The target is a PTS sugar transporter from Arcanobacterium, possibly a single domain of it.

Target sequence: MRITEEVAAERPHLQAEEVVAACGGITNIRRIDGSISRITLFLFDMTLVDVLRLRQMGIYSVVIQKESVQLIIGPEAETLLYKIAEKFGNPEEKF

Starting binder sequence: EYEFDEDDWYVDISGMDPEDRREAFRTLDRLFAEALRAGLAGDRAATRRIVRLFLRLLRRALA

This is the structural model for those sequences.
Amino acid sequence: MRITEEVAAERPHLQAEEVVAACGGITNIRRIDGSISRITLFLFDMTLVDVLRLRQMGIYSVVIQKESVQLIIGPEAETLLYKIAEKFGNPEEKF
Amino acid sequence: EYEFDEDDWYVDISGMDPEDRREAFRTLDRLFAEALRAGLAGDRAATRRIVRLFLRLLRRALA
């Protein structure tokens, strides 16, 4: 019996580029952080967060704070965090 | 077509007491860690139940 990948179609497949865009783009992100189930994006301008767009991507919940948004993603949170961090390295070449 | 209630997926906690906020997120992380140990990390329904409980706790703390 093979590994049961044939029923994995329900897991969210988040694209880092779309998450970043829904949060106002890479230049709007001051810092990111993460944990077992979620990522936190600290933002310069909270009004640029497109909450409905984040929901439509399959994010389970969007929690708004004063200067940050936390995205409750489930088990793929760490993978998404790393993918977004890669974009900080490239687009943020201020040096 | 997707139908959902804003109370089920979106909450603004900027007015929440910081210690209550930290406790709620610690609870969320604990529940996900427990689900992982139980082999439920890929179970979307279990994930949704955890998130719904968490959001209910947040809303009660904000009331």
């Amino acid at each position: 019996m093979r590994i049961t990948e044939e029923v994995a179609a329900e897991r969210p497949h988040l694209q880092a580029e779309e998450v970043v865009a829904a949060c106002g783009g890479i230049t709007n992100i001051r810092r990111i952080d993460g944990s077992i189930s979620r990522i936190t994006l600290f933002l310069f301008d909270m009004t640029l967060v497109d909450v409905l767009r984040l929901r439509q991507m399959g994010i389970y919940s969007v929690v708004i704070q004063k200067e940050s948004v936390q995205l409750i993603i489930g088990p793929e949170a760490e993978t998404l965090l790393y993918k977004i961090a890669e974009k900080f390295g490239n687009p943020e070449e201020k040096f | 077509e997707y139908e959902f209630d804003e109370d089920d997926w979106y909450v603004d906690i900027s007015g929440m007491d910081p210690e209550d906020r930290r406790e709620a997120f610690r609870t969320l992380d604990r529940l996900f860690a427990e689900a992982l140990r139980a082999g439920l990390a890929g179970d979307r329904a279990a994930t949704r139940r955890i998130v719904r409980l968490f959001l209910r706790l947040l809303r009660r703390a904000l009331a």

All structures and binding outcomes described here were predicted by computation, and none was measured.

## Step 1: D20V

D20, in the binder's first helix, had no lasting contact with the target. With D20V, predicted binding stayed about where it was in the parent, the best design so far. Valine made no steady contact either, although binder F54 now lay against target I72. The position probably sat too far from the target for its charge to matter. The edit was not kept.

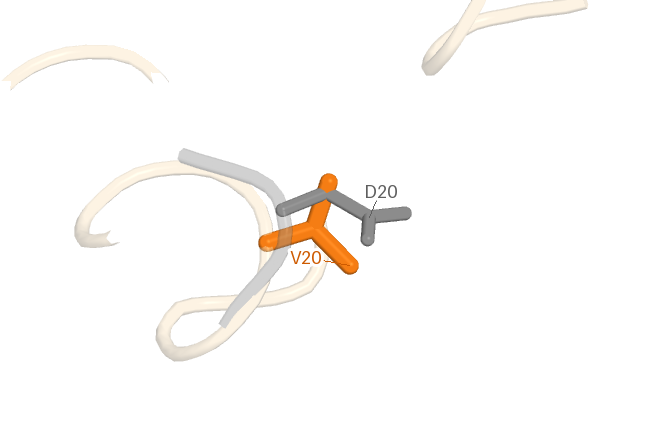
D20V, with the old side chain in gray and the new one in orange; target residues, blue in these close-ups, are too distant to appear here. In every panel, a dashed line is a polar contact in that particular model; the description keeps to bonds found in a majority of the models.

## Step 2: F4L/V11F/S14A/F32E

In the binder's opening loop, F4 touched target R55, V11 touched V63 and formed backbone hydrogen bonds with V62 and I64, and S14 touched Q65. Binder F32, in the first helix, rested on target S37 and G74.

Predicted affinity showed a steep decline from the parent, and the edits were discarded. No binding pose could be assigned with confidence. Crowding at position 11 or a buried charge at 32 was plausible, but no single edit could be blamed.

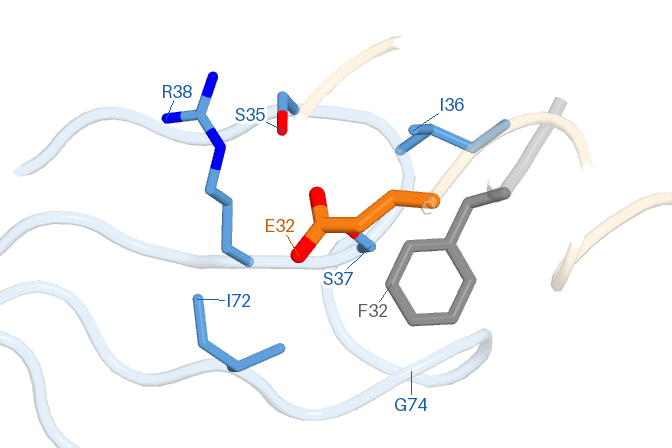
F32E laid onto the parent's pose, near target S37, R38, I72 and G74.

## Step 3: D29V

Binder D29, in the first helix, formed a salt bridge with target R38, hydrogen-bonded to S35 and touched I36. After D29V, the binder was predicted to hold the target far more loosely than the parent did, with no reliable pose. Valine can neither pair with arginine nor accept a side-chain hydrogen bond, so the edit probably removed a polar anchor. D29 was retained.

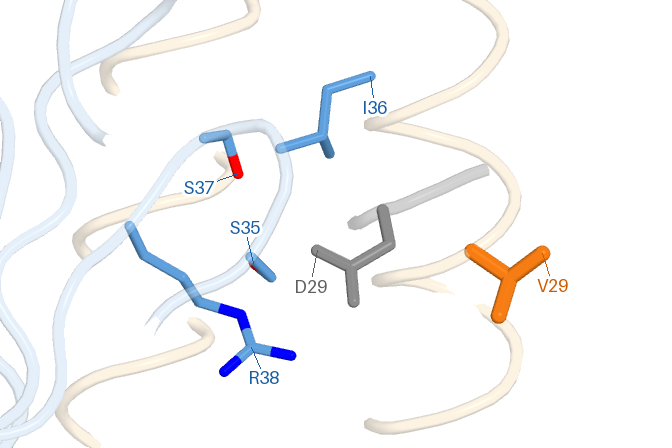
D29V laid onto the parent's pose, beside target S35, I36, S37 and R38.

## Step 4: I13M/V51A

Binder I13, in the loop, lay against target V63 and Q65 and shared a backbone hydrogen bond with I64. Binder V51, in the second helix, touched target Y60. Under I13M/V51A, modelled binding was much worse, and the pose became uncertain. A flexible methionine and a small alanine may each have loosened the hydrophobic packing, though their effects were not separated. Neither was kept.

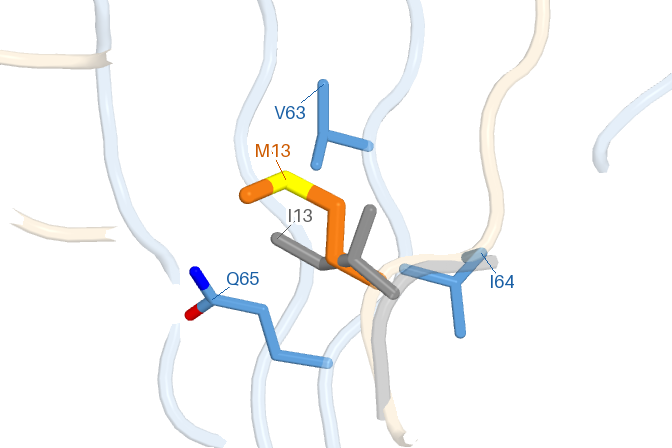
I13M beside target V63, I64 and Q65.

## Step 5: F25K/L28Y/F32E/L55E

Four hydrophobic residues of the binder's helices were replaced. F25 had contacted target R38, V63 and Q70; L28, target I72; F32, target S37 and G74; and L55, target S61.

Compared with the parent, this variant showed a large loss of predicted affinity and was discarded. It had no dependable pose. Three new charges and a bulkier ring probably disrupted a face suited to nonpolar packing. F32E had now appeared in two large losses, but never alone.

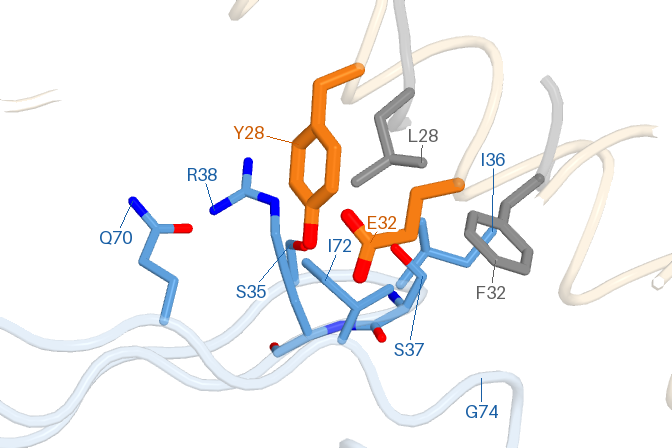
F32E and L28Y laid onto the parent's pose, near target S37, R38, Q70, I72 and G74.

## Step 6: R21Q

Binder R21, in the first helix, only grazed target Q65. With R21Q, predicted binding improved. Q21 formed a hydrogen bond with target Q65, and binder F54 came against target I72. The shorter, neutral amide can both donate and accept hydrogen bonds, and it probably suited the target's glutamine better. Because the F54 contact had also appeared in step 1 without benefit, the hydrogen bond was the likelier explanation. This variant became the parent.

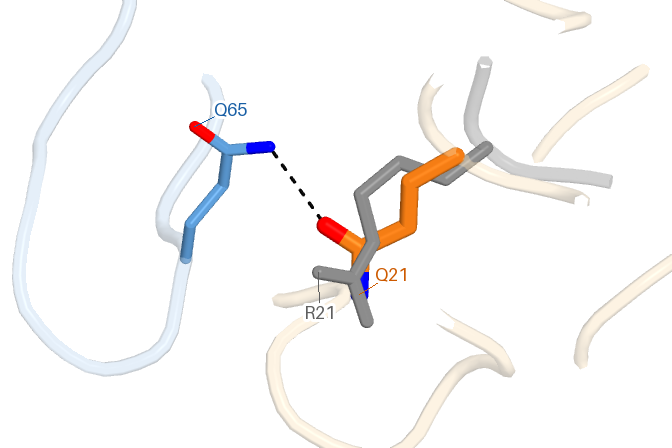
R21Q beside target Q65.

## Step 7: L28V/D29L

Binder L28 rested on target I72. Its neighbor D29 now hydrogen-bonded to both S35 and S37 of the target while pairing with R38. Predicted affinity for L28V/D29L fell far below the parent's, and no trustworthy pose emerged. As in step 3, a hydrocarbon side chain had replaced the carboxylate, which could have been enough to explain the loss. The effect of shortening L28 remained unknown, and both edits were dropped.

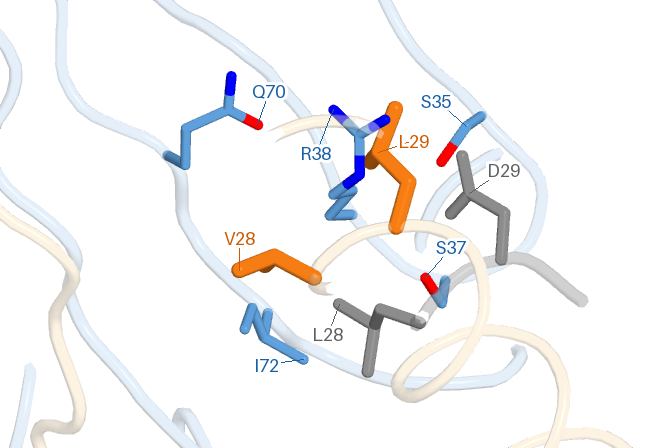
D29L and L28V laid onto the parent's pose, near target S35, S37, R38 and I72.

## Step 8: Y10R/D12N/S14T/T47Q

In the binder's loop, Y10 touched target V51, V62 and I64, and D12 touched I64. Binder S14 contacted target Q65 and K66 and made a backbone hydrogen bond with I64. In the second helix, binder T47 met target Y60.

After these edits, the binder was expected to hold on much more loosely than the parent, and it could not be placed reliably. Three changes close together may have disturbed the loop's alignment with the target strand. The set was rejected without revealing which edit mattered.

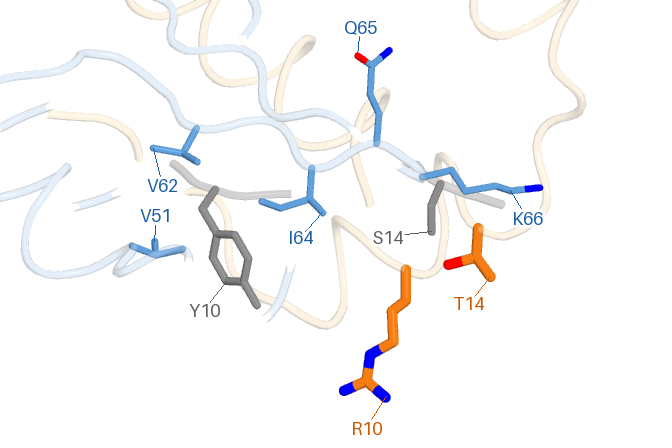
Y10R and S14T laid onto the parent's pose, near target V51, V62, I64, Q65 and K66.

## Step 9: F25V/F32Y/A41V/R48K

Binder F25 lay against target R38, V63 and Q70, and binder F32 against target S37, I72 and G74. Binder A41, between the helices, touched target P75, while binder R48 touched target Y60.

Under this combination, computed binding was far worse, with no convincing pose. Valine may have left a gap where the F25 ring had been, and the added bulk at 32 or 41 may have fitted poorly. These possibilities were not distinguished, and the parent stood.

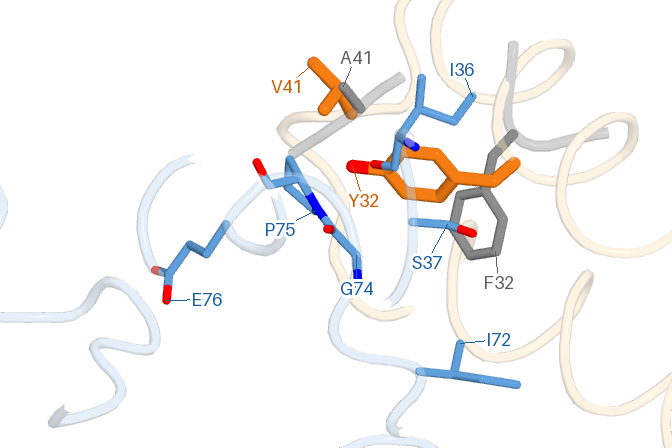
F32Y and A41V laid onto the parent's pose, near target S37, I72, G74 and P75.

## Step 10: A33G

Binder A33, in the first helix, made only slight contact with target I36. Compared with the parent, A33G showed essentially no change in predicted affinity. Glycine stayed at the margin of target I36, and binder R44 gained a hydrogen bond to the backbone of target E10. The alanine methyl group apparently contributed little. The edit was not carried forward.

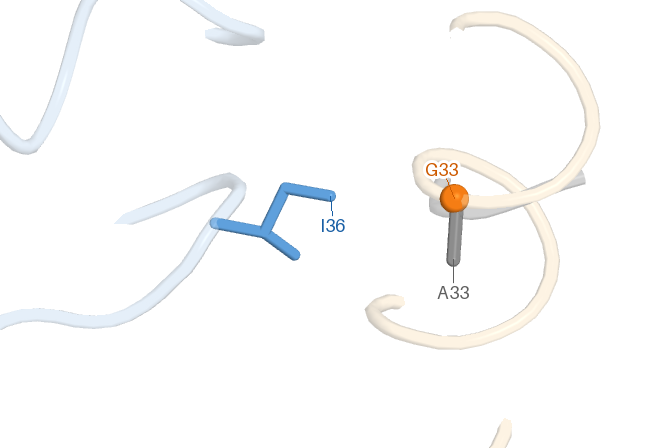
A33G beside target I36.

## Step 11: F25Y/A41L

Both binder positions were enlarged: F25, which touched target R38, V63 and Q70, and A41, which touched target P75. With F25Y/A41L, predicted binding got worse.

L41 still met target P75. Y25 kept target R38 and Q70 but lost V63, and binder Q21 lost its hydrogen bond to target Q65. The added hydroxyl may have shifted the ring away from the nonpolar valine, although leucine could also have contributed. Neither edit was kept.

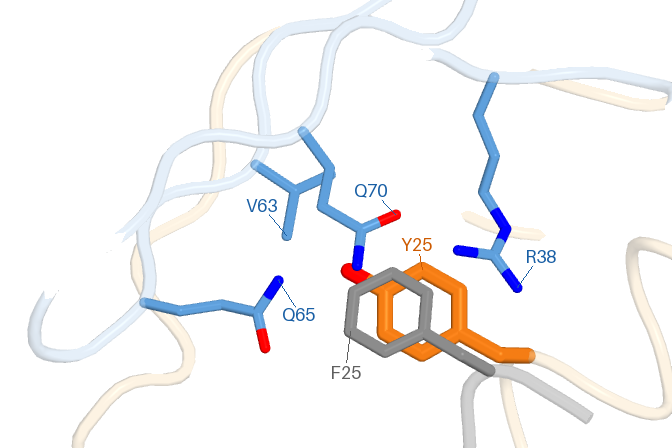
F25Y among target R38, V63, Q65 and Q70.

## Step 12: W9Q/A41G/R44E/T47Q

Binder W9, in the loop, touched target V51, R55 and V62 and hydrogen-bonded through its backbone to S61 and V62. Binder A41 touched target P75. In the second helix, binder R44 grazed target Y60 and binder T47 rested on it. The predicted affinity was an improvement over the parent, and all four edits were carried forward.

Q9 kept only the contact with target R55 and the backbone bond to V62, while G41 scarcely reached target P75. E44 lay against target R11 and Y60, and Q47 hydrogen-bonded to target Y60 while touching both Y60 and P75. Binder L36 gained target I36 and P75, though binder F32 left target I72.

A better fit around target Y60 and P75 may have outweighed the lost tryptophan packing, but no edit could be credited alone. T47Q had also been present in step 8, so that loss did not reflect a general intolerance of glutamine here.

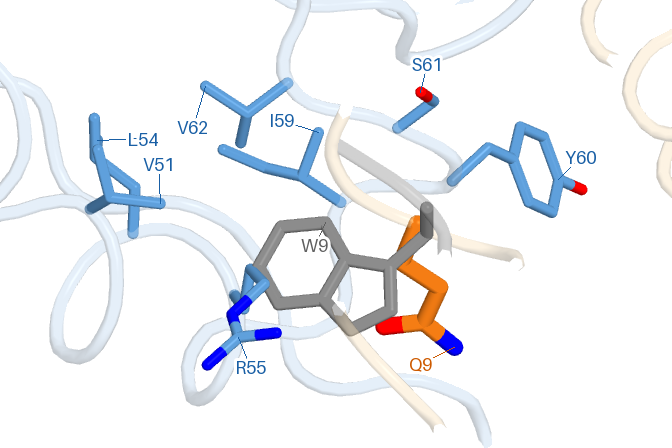
W9Q near target V51, R55, S61 and V62.

## Step 13: Y2F/V11I/F25I/Q47K

Binder Y2 brushed target R55, and binder V11 touched target V63 while pairing through its backbone with V62 and I64. Binder F25 contacted target R38, V63 and Q70, and binder Q47 engaged target Y60 and P75.

After these edits, the modelled hold on the target was far looser than the parent's, and the pose was unresolved. Losing the ring at 25 or the amide at 47 seemed more disruptive than the two conservative loop changes, though this remained an inference. The set was discarded.

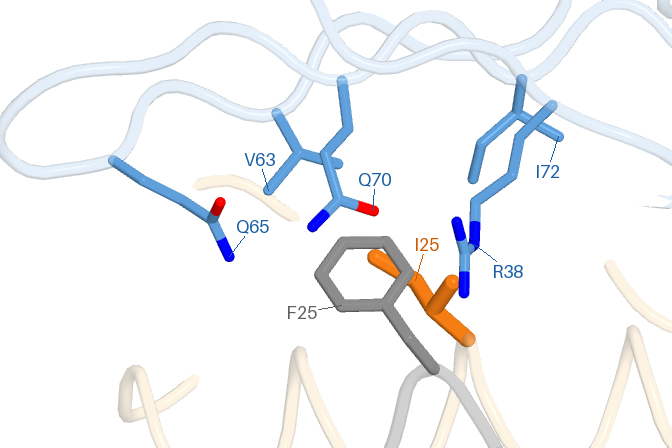
F25I near target R38, V63, Q70 and I72.

## Step 14: L28M

Binder L28 lay against I72 on a target strand. Under L28M, predicted binding was worse. Methionine still reached target I72, but binder F54 no longer did. Branched leucine probably supported the joint packing of both helices on this residue better than a longer, flexible chain. L28 was retained.

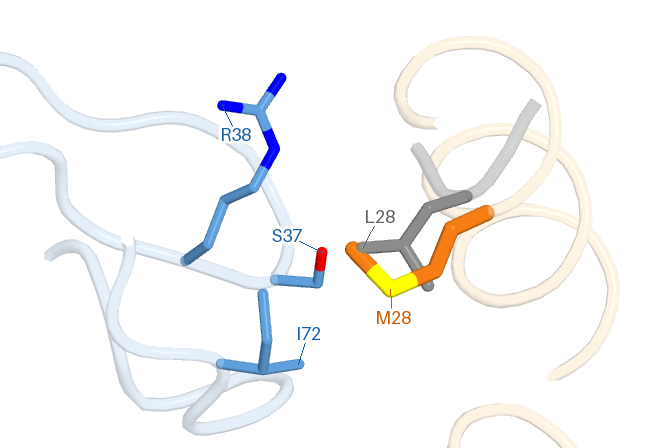
L28M near target S37, R38 and I72.

## Step 15: L36M/F54Y

Binder L36, in the first helix, bridged target I36 and P75, and binder F54, in the second, touched target I72. Compared with the parent, L36M/F54Y showed a loss of predicted affinity. Y54 kept its contact, whereas M36 touched target P75 alone. Losing target I36 was a plausible cause, but the new hydroxyl beside nonpolar I72 might also have been costly. Both edits were dropped.

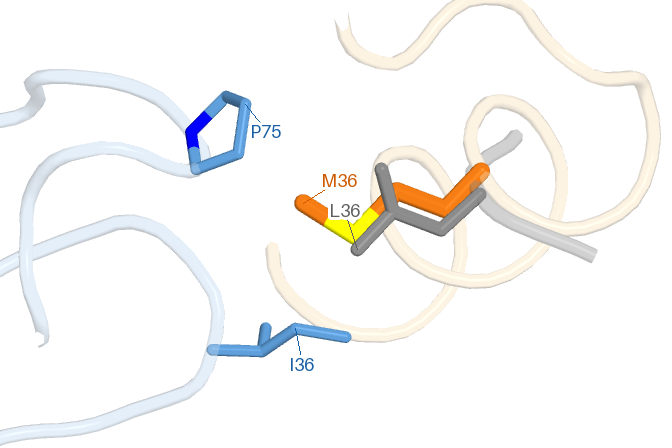
Binder edit L36M beside target I36 and P75.

## Step 16: Y2E/D8E/V11I/L36I

In the binder's loop, Y2 grazed target R55, D8 grazed target Y60 and S61, and V11 ran along target V62, V63 and I64. Binder L36 bridged target I36 and P75. With all four replaced, predicted binding stayed about where it was, and the parent was unchanged.

E2 had no lasting contact, and E8 only brushed target Y60. Both isoleucines preserved their predecessors' contacts, and binder L28 gained target S37. Similar branched side chains apparently sufficed at 11 and 36, which also made V11I an unlikely cause of the loss in step 13.

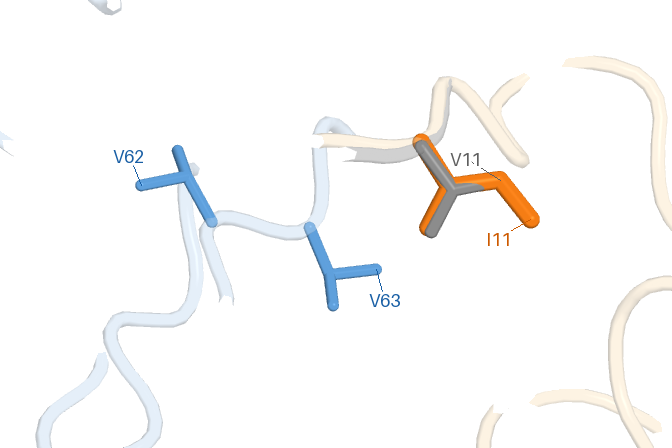
V11I beside target V62 and V63.

## Step 17: E6P/Y10R

Both positions lay in the binder's loop, where E6 had no steady contact and Y10 touched target V51 and I64. Predicted affinity rose above the parent's, and this variant became the new parent.

P6 made no steady contact, R10 touched only target I64, and binder R48 came near the like-charged target R55. These contacts did not explain the gain. Proline may have stiffened the loop, but neither edit was tested alone. Y10R, part of the loss in step 8, was evidently acceptable in this setting.

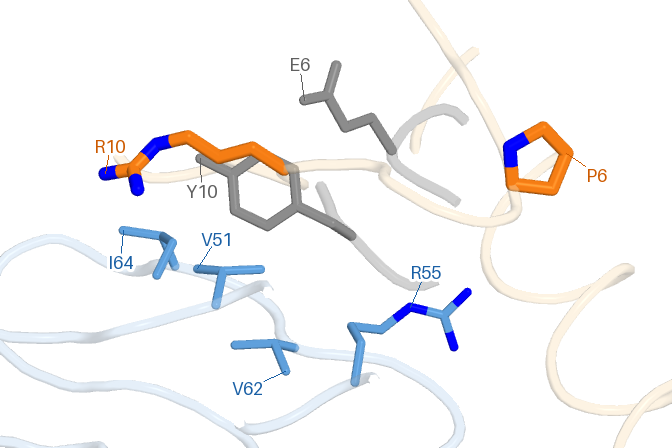
Y10R and E6P, with target V51, R55, V62 and I64.

## Step 18: S14T

Binder S14 touched Q65 and K66 in a target loop. After S14T, the binder was predicted to hold on about as tightly as the parent. Threonine touched target I64 and Q65, apparently exchanging one contact for another of similar value, and was not kept.

Three of the four edits from step 8 had now been tolerated elsewhere. That left D12N under suspicion, although the combination or the earlier parent could have been responsible.

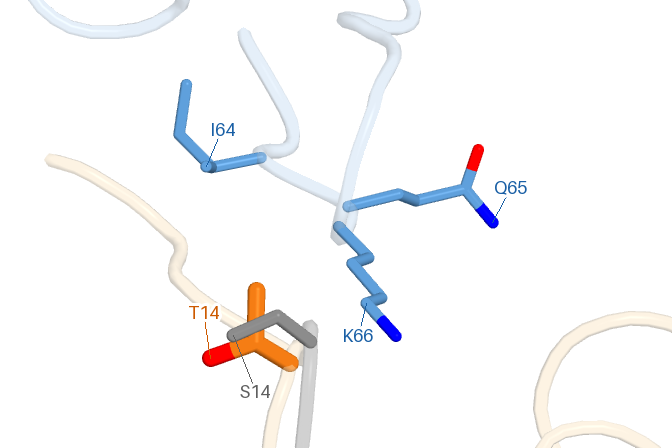
S14T beside target I64, Q65 and K66.

## Step 19: L36W

Binder L36 lay across target I36 and P75. Under L36W, computed binding was worse, and the edit was rejected. Tryptophan kept target P75 but lost I36, as methionine had, and binder F32 lost target Y60 and P75. The close approach of binder R48 to target R55 also disappeared, without rescuing the variant. The large ring probably displaced neighboring packing at a site that compact, branched side chains filled well.

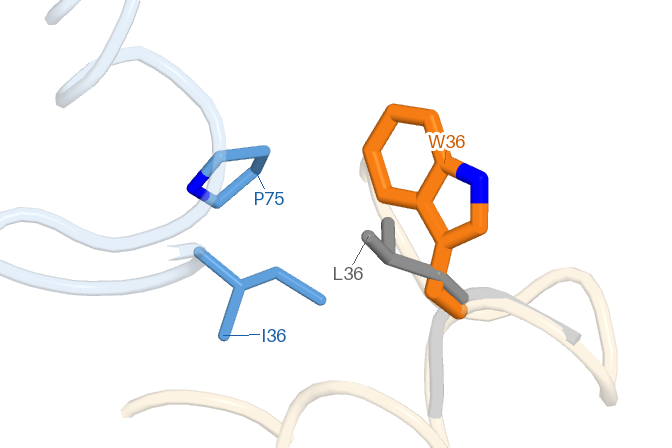
Binder edit L36W beside target I36 and P75.

## The resulting design

The best design came from step 17 and carried E6P/W9Q/Y10R/R21Q/A41G/R44E/T47Q. It was predicted to bind far better than the starting binder, with a confidently modelled interface.

Final binder sequence: EYEFDPDDQRVDISGMDPEDQREAFRTLDRLFAEALRAGLGGDEAAQRRIVRLFLRLLRRALA

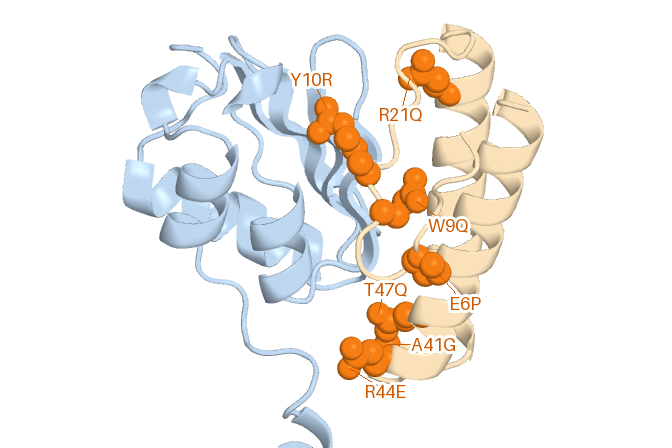
The final complex, with the target in pale blue, the binder in pale orange and the side chains that differ from the start as orange spheres.

## What the target favored

The predictions favored a binder loop running along the target strand, with V11 and I13 hydrogen-bonding through their backbones to target I64 and packing on V63. Isoleucine was also tolerated at binder position 11, and threonine at 14. The aromatic residues at binder positions 9 and 10 were dispensable in the combinations that improved.

Among polar contacts, the predictions favored binder D29 against target S35, S37 and R38, and binder Q21 against target Q65. Both were supported by single edits. Binder Q47 against target Y60 and P75 was favored as part of a group.

Around these, the preferred surface was hydrophobic and closely fitted: binder F25 on target R38, V63 and Q70; L28 and F54 on target I72; F32 on target S37, Y60, G74 and P75; and leucine or isoleucine at 36 on target I36 and P75. Binder V51 and L55 completed the packing at target Y60 and S61.

The predictions argued most directly against a hydrophobic residue at binder position 29, methionine at 28 and tryptophan at 36. Every variant that replaced F25 or put charge on the hydrophobic face also fared worse, although those edits always came with others.